# Fitting a helical minibinder to an N-acetyltransferase

A binder at this site on an N-acetyltransferase from Mucilaginibacter faces a mixed surface. Hydrophobic and polar side chains lie side by side on exposed β-strands, with charged residues around them and an acidic tail nearby. The chemical problem is to cover the nonpolar groups without stranding polar ones away from water.

The target sequence is: MNPLNPIIVLIKNEERHHAGSFYVEEDGKRVAEMRYLIRDGIMNIYHTEVKPDLGGHKIGFQLVETGVKFARENNLQILPTCSFARSVFDRTPEFADVRVQEEEE

The starting minibinder, 91 residues long, is: SPEERAERIVRAIERVLESDDIHEVLWEVLQVRHRLQRAAKRGKGGDELSRLIRRMNRVISESPDDLEKMKEVLREIREALRERLRRSRRQ

Backbone model:
């Protein structure tokens, strides 16, 4: 770990035809990934995967945070449907501006 | 009503099963999973709902580009919902 930047990770985005992922690489391999699908102005964050030995809670949060920044820049709303992304949104009121509002049933 | 919600899900599945577009089918899989997860949080569905959600999660994680596996899981959900509706109407 670089002592000058111990918590900074490079998050990349790969998008094709409104589907893609935000991901982190280490030695050319994907070690963390947050998958999304965009339709009708809604970004569905549907899968998050982080290798267990990378401090997954912290990297996973950074992935969601990157998705939120992306949504703000692109005028999208986010529907977090995977359990990790949902829990991040539930605990992070600062992200509420881009969260899809759902009706009670 | 729970019956009306189940009927809407069944119809949505029937429509998307005609599609050859993996992203259109995946979108519907994700919407169905989301609705089932919300129902489970309300205490509905028991062990069968939990099993279906686990199967959906496995297909989404392991086979995100596999159109036929996505359709297969949608067919399983449709049949489970149809059986639930049949039981509800016998009362």
């Amino acid at each position: 770990m670089n002592p000058l930047n111990p918590i900074i990770v490079l998050i990349k985005n790969e998008e094709r035809h409104h589907a893609g992922s935000f991901y982190v690489e280490e030695d050319g391999k994907r070690v963390a990934e947050m998958r999304y699908l965009i339709r009708d102005g809604i970004m569905n964050i549907y899968h998050t995967e982080v290798k267990p030995d990378l401090g997954g809670h912290k990297i996973g949060f950074q992935l969601v945070e990157t998705g939120v920044k992306f949504a703000r820049e692109n005028n999208l709303q986010i529907l977090p449907t995977c359990s990790f992304a949902r829990s991040v949104f539930d605990r992070t009121p600062e992200f509420a501006d881009v969260r899809v509002q759902e009706e009670e049933e | 009503s729970p019956e009306e919600r189940a009927e809407r899900i069944v119809r949505a599945i029937e429509r998307v099963l005609e599609s050859d577009d993996i992203h259109e089918v995946l979108w519907e899989v994700l919407q169905v999973r989301h609705r089932l997860q919300r129902a489970a949080k309300r205490g509905k569905g028991g062990d069968e709902l939990s099993r279906l959600i686990r199967r959906m999660n496995r297909v989404i994680s392991e086979s995100p580009d596999d159109l036929e596996k996505m359709k297969e899981v949608l067919r399983e959900i449709r049949e489970a919902l149809r059986e639930r509706l049949r039981r509800s109407r016998r009362q």

All structures and binding outcomes here are computed predictions, and none comes from an experiment.

At the start, binder helix 2 supplies most of the interface. Its His23, Leu26, Trp27 and Leu30 gather around target Leu37, its Arg33 hydrogen-bonds to target Thr81 and the Tyr46 backbone, and its His34 and Arg38 meet target Glu102 in the tail. From helix 3, binder Ile60 rests against target Tyr46. Each mutant is built on, and compared with, the best design so far, called the working design.

## Helix 2 along the strands and tail

The computed result for Q31R, H34Y, R38E and K41N is weaker binding, so the starting design stays. Binder Tyr34 still touches target Glu102 but lacks the histidine's hydrogen bond. Binder Glu38 gives up the salt bridge to that residue and brings negative charge toward the acidic tail. Poorer pairing with the tail is a plausible cause, though no substitution is tested alone.

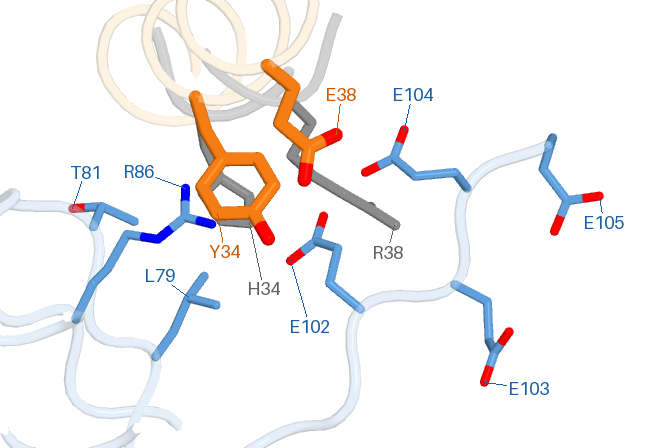
H34Y and R38E, with old side chains in gray and new ones in orange, near target Thr81, Arg86 and Glu102 in blue. Each close-up shows one of several predicted models, with close polar atoms joined by dashes; the text follows the consensus of the predictions, so the two can differ.

Placing L26F, W27N, H34N and K41E in the working design shifts predicted binding very unfavorably, and they are dropped. Binder Trp27 spans target Leu37, Arg39, Ile42 and Asn44, whereas the small asparagine reaches only Leu37 and Arg39, and the binder shifts on the target. A new salt bridge from binder Glu41 to target Arg86 is apparently not enough to compensate.

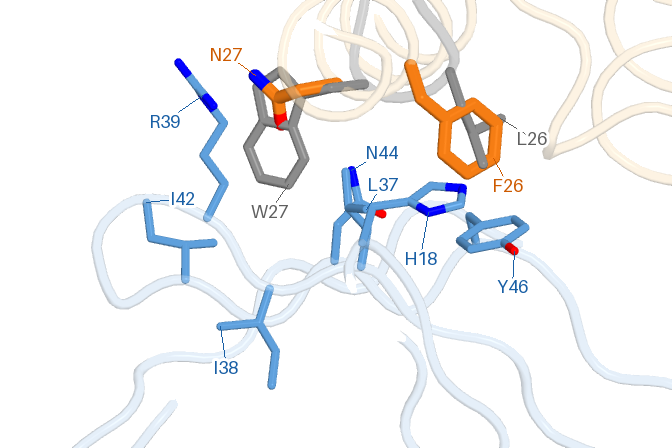
W27N and L26F beside target Leu37, Arg39, Ile42, Asn44 and Tyr46.

## Helix 3 and the charged rim

With K41R and S61K included, the binder is expected to outbind the working design, and both substitutions are carried forward. On helix 3, Ser61 only grazes target His47, while the longer lysine lies against it and forms a salt bridge with target Glu49. On helix 2, Arg41 packs against target Arg86 despite their like charges, as flat guanidinium groups can. Either change could supply the gain.

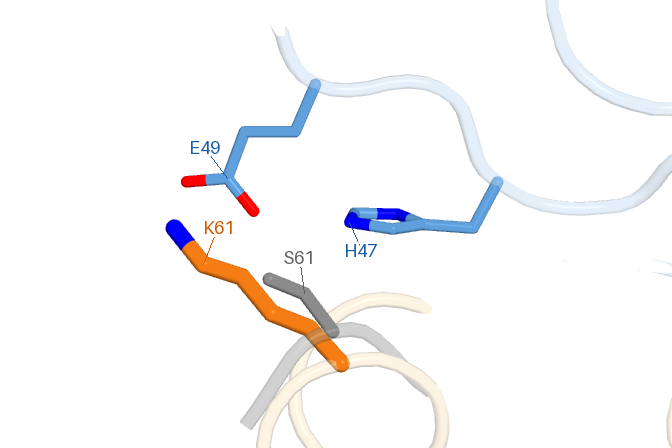
S61K beside target His47 and Glu49.

For E24I, R33V, R42K and K61N, the computation gives much weaker binding, and the mutant is set aside. Binder Val33 cannot make the arginine's hydrogen bonds to target Thr81 and the Tyr46 backbone. Binder Asn61 stays against target His47 and makes a backbone hydrogen bond with target Arg35, but has no charge to pair with Glu49. Binder His23 also loses packing, so the cost may be spread across the interface.

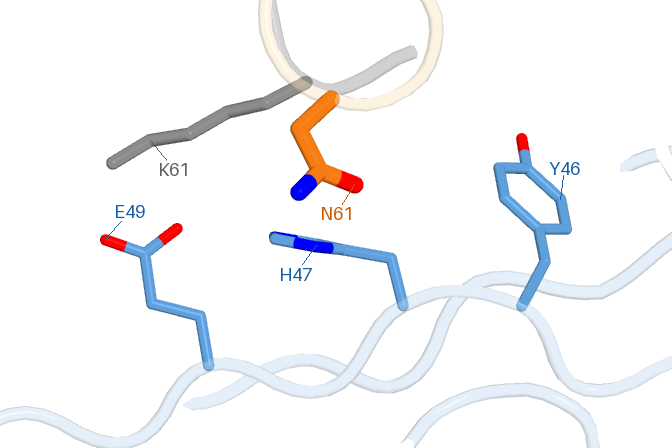
K61N with target Tyr46, His47 and Glu49.

## The middle of the sheet

Introducing L26Y, L30E, R38Y and I60V moves predicted binding sharply for the worse, and none is kept. This mutant cannot be placed reliably on the target, so its new contacts are unknown. Binder Leu26, Leu30 and Ile60 all lie against target Tyr46 in the working design, and burying a glutamate among them is one likely difficulty. Tyrosine also removes the charge that binder Arg38 offers target Glu102.

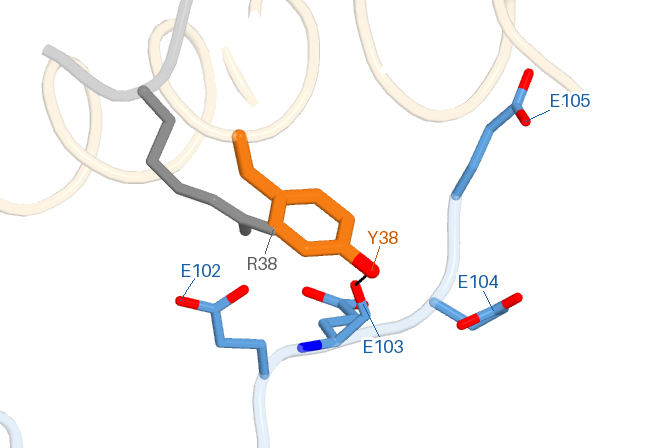
R38Y and target Glu102, Glu103, Glu104 and Glu105.

Carrying L30V, Q31M, L49I and M70L, the binder is predicted to bind more tightly, and this mutant becomes the working design. Binder Val30 keeps target Tyr46 and trades the leucine's contacts with Leu37 and Asn44 for Thr81. Binder Met31 settles against target Leu79, which glutamine hardly reaches, and a flexible nonpolar chain suits that leucine. Binder Ile49 and Leu70 make no persistent target contact, although an effect through the binder's own fold cannot be excluded.

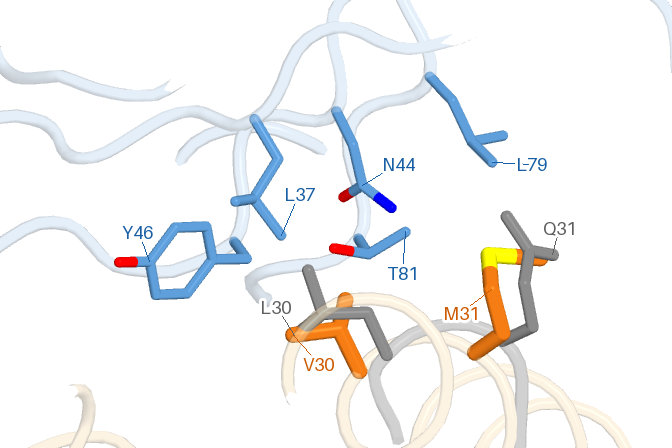
L30V and Q31M among target Leu37, Asn44, Tyr46, Leu79 and Thr81.

The prediction for L26Y, R38L, R42A and I60E is far weaker binding, so the working design stands. Binder Glu60 largely loses the isoleucine's packing on target Tyr46, along with the backbone hydrogen bond to target Arg35. Binder Leu38 cannot form the salt bridge to the tail, and binder Lys61 leaves target His47. Binder Tyr26 touches more of the target than leucine does, a reminder that added contact need not mean a better complex.

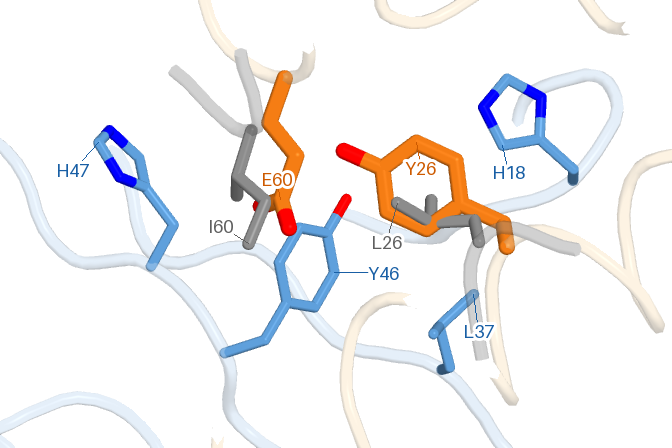
L26Y and I60E with target His18, Leu37, Tyr46 and His47.

## The first turns of helix 2

H23T and I60Y, once in the working design, shift modelled binding unfavorably and are not retained. Binder His23 rests on target His18 and hydrogen-bonds to the backbones of target His18 and Ile38, while the shorter threonine makes only glancing contact. Binder Tyr60 preserves the isoleucine's contacts, which points toward position 23 without proving it responsible.

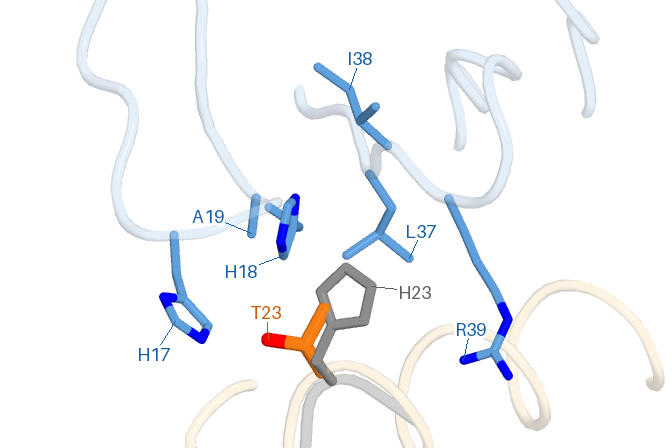
H23T near target His18, Ala19, Leu37 and Ile38.

With V30A and R42K present, the binder is expected to track the working design closely, and neither is adopted. Binder Ala30 only brushes target Tyr46 and Thr81, where valine packs, while binder Lys42 gains a salt bridge to target Glu104. Either both changes matter little or they offset each other.

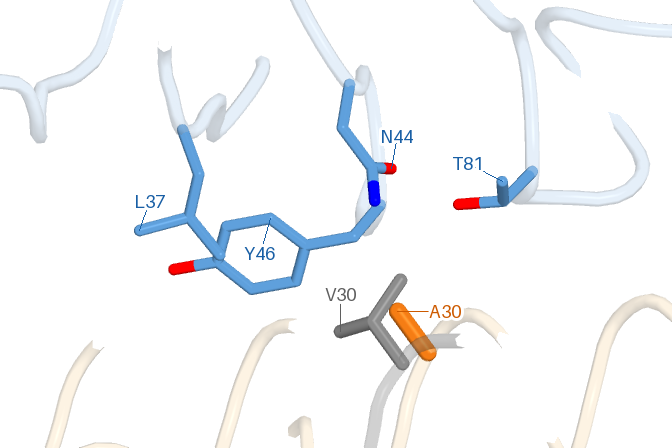
V30A facing target Leu37, Asn44, Tyr46 and Thr81.

Computed binding for W27L and R33K is weaker, and the pair is discarded. Binder Leu27 retains target Leu37, Arg39 and Asn44 but misses Ile42, which the broad indole ring reaches. Binder Lys33 keeps the positive charge yet loses the hydrogen bond to the target Tyr46 backbone. Preserving a side chain's chemical class does not guarantee its reach or geometry.

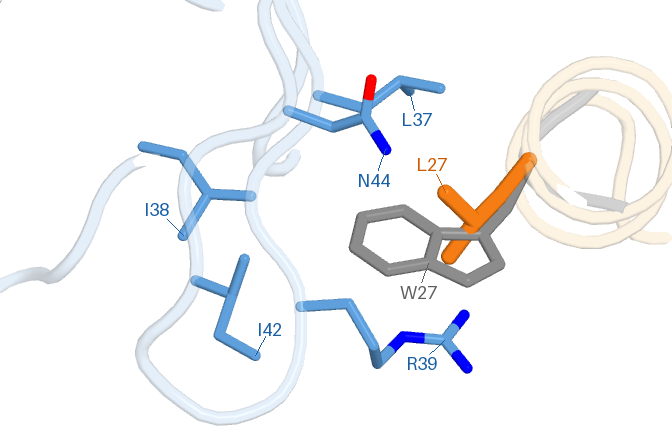
W27L against target Leu37, Arg39, Ile42 and Asn44.

Putting W27D and R33T into the working design causes a large unfavorable shift in predicted binding, so both are left out. Binder Asp27 holds on only to target Arg39, and binder Thr33 has no stable target partner. Aspartate might seem a good match for an arginine, but it abandons target Leu37 and Ile42. The larger penalty here than with leucine fits a need for broad nonpolar coverage, though position 33 differs too.

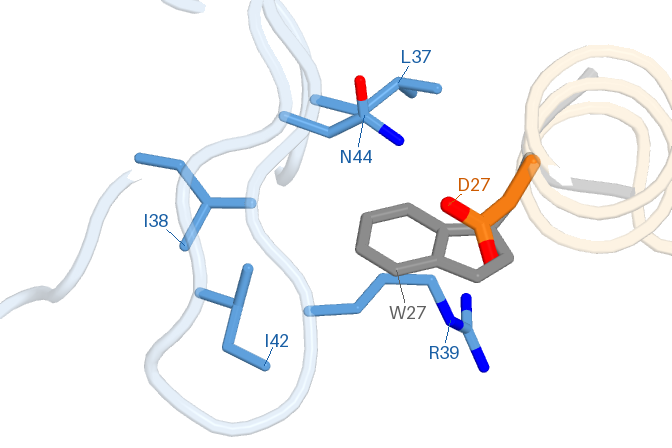
W27D against target Leu37, Arg39, Ile42 and Asn44.

## Around target Tyr46 and Thr81

As long as V30Q and H34Y are included, the binder is predicted to fall far short of the working design, which is kept. Binder Gln30 brings a longer, polar side chain against target Asn44 and Tyr46 and leaves Thr81. Binder Tyr34 packs against target Leu79 and Thr81 but again lacks the hydrogen bond to Glu102. Both changes may contribute.

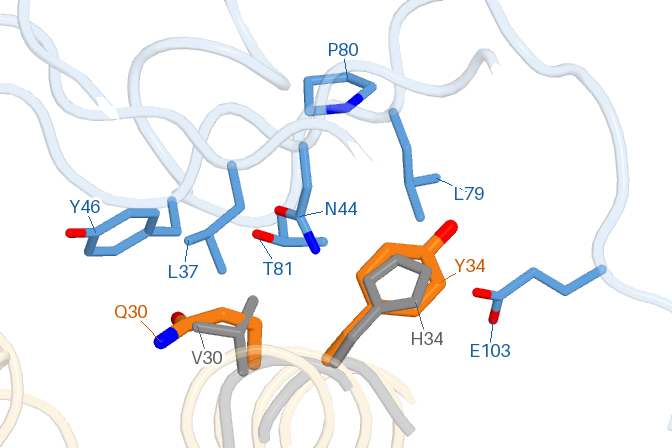
H34Y and V30Q with target Asn44, Tyr46, Leu79 and Thr81.

H23Y and V30Y give weaker computed binding and are not carried forward. Binder Tyr23 exchanges the histidine's hydrogen bonds for packing on target His17, Ala19 and Leu37. Binder Tyr30 keeps target Tyr46 but loses Thr81. Binder Leu26, Arg33 and Ile60 also lose interactions, suggesting that the larger rings disturb how the helices sit, even though binder Glu28 gains a salt bridge to target Arg39.

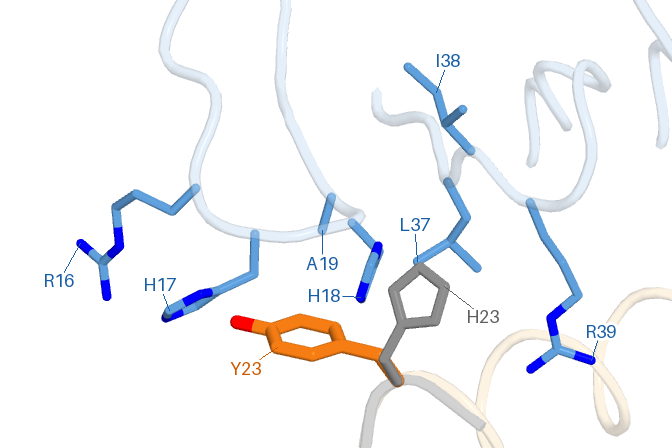
H23Y beside target His17, His18, Ala19 and Leu37.

## The acidic tail and the sheet

Adding R38H and R42M leaves predicted binding about where it was, and the working design is unchanged. Neither new side chain keeps steady contact with the target, so binder Arg38's salt bridge to target Glu102 and hydrogen bond to the Glu103 backbone disappear. These bonds may be worth little because water competes well for a charged tail. This also cautions against blaming position 38 alone for earlier losses.

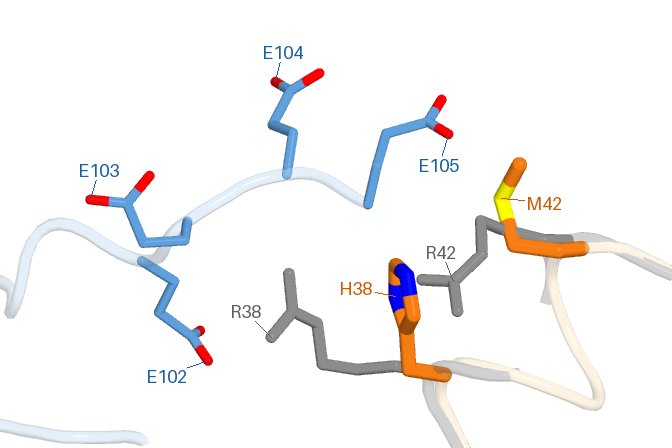
R38H and R42M near target Glu102 through Glu105.

With R42G and I60L, the binder is expected to roughly match the working design, which stays in place. Binder Arg42 has only fleeting contact with the tail to lose. Binder Leu60 reproduces the isoleucine's packing on target Tyr46 and backbone hydrogen bond to target Arg35, so an aliphatic side chain of the same size appears sufficient.

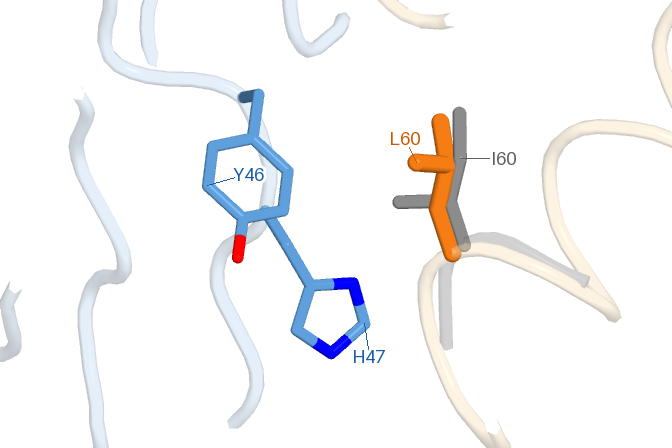
I60L beside target Tyr46 and His47.

The calculation for R5A and R8S shows essentially unaltered binding, and they are not taken up. Both arginines sit on binder helix 1 and merely skim target Glu105, while their replacements make no lasting contact. Their charges seem to add little at this edge of the site.

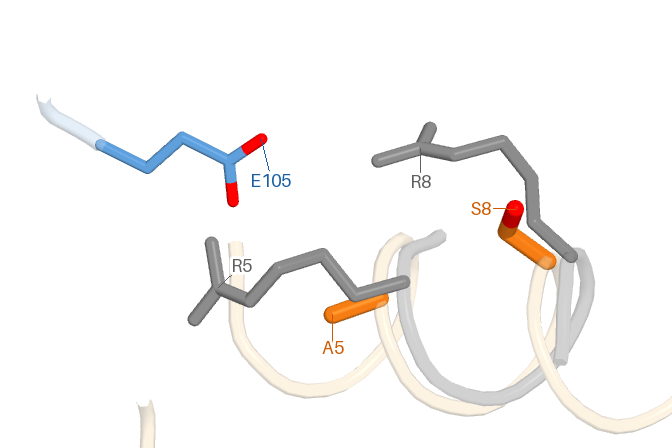
R5A and R8S near target Glu105.

Placed in the working design, R5G, V30A, R33N and R42H leave modelled binding much the same and are not adopted. Binder positions 5 and 42 have little tail contact to lose, and Ala30 again only brushes the sheet. More surprisingly, binder Asn33 loses the hydrogen bond to the target Tyr46 backbone without evident net cost. New packing of binder His23 on target Ala19 and binder Ile60 on target His47 may compensate, but Arg33 does not appear indispensable.

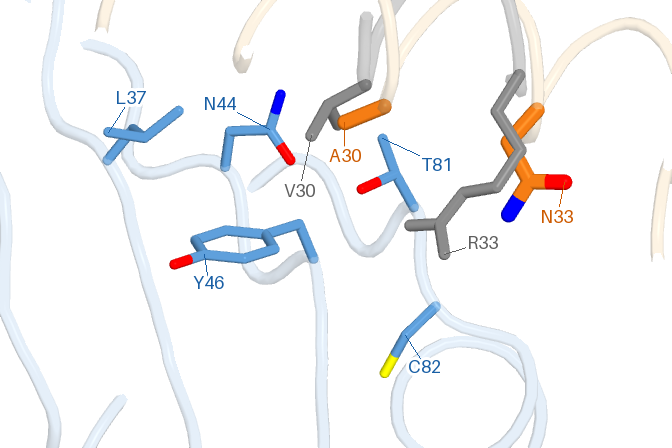
V30A and R33N with target Asn44, Tyr46, Thr81 and Cys82.

## The whole interface

The best design overall carries L30V, Q31M, K41R, L49I, S61K and M70L, and is predicted to bind far better than the starting design, with a confidently modelled interface.

Its sequence is: SPEERAERIVRAIERVLESDDIHEVLWEVVMVRHRLQRAARRGKGGDEISRLIRRMNRVIKESPDDLEKLKEVLREIREALRERLRRSRRQ

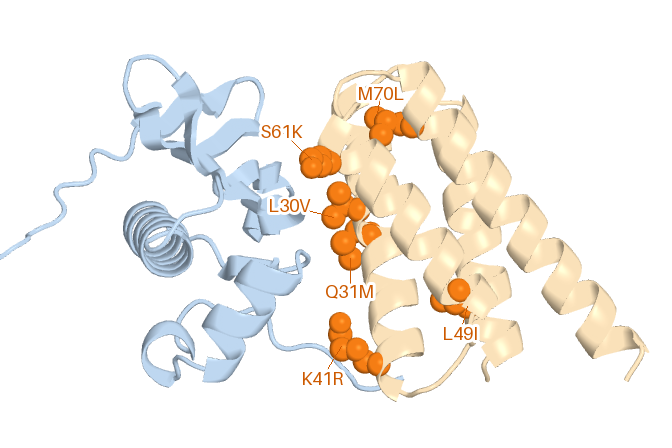
The final complex, with the target in pale blue, the binder in pale orange and side chains that differ from the start as orange spheres.

The predictions favor closely fitted nonpolar coverage of the target's strands, although each positional preference is inferred from substitutions made in groups. Binder position 27 suits a broad tryptophan reaching from target Leu37 to Ile42. Position 30 suits a small nonpolar residue by target Tyr46 and Thr81, with valine retained and alanine tolerated. Binder Leu26 on target Leu37, Met31 on target Leu79, and isoleucine or leucine at 60 on target Tyr46 complete the patch.

Around it, the favored polar partners are binder His23 for the target backbone at His18 and Ile38, His34 for target Glu102, and Lys61 for target His47 and Glu49, with binder Arg41 lying against target Arg86. Binder positions 5, 8 and 42 are permissive, and Arg33 and Arg38 can each be replaced in at least one setting.

The predictions disfavor mutants that shrink binder Trp27, replace His23 or His34, put aromatic rings at 26, or bring acidic, polar or aromatic side chains to 30 or 60. A new salt bridge at the rim does not appear to make up for a poor fit over the sheet.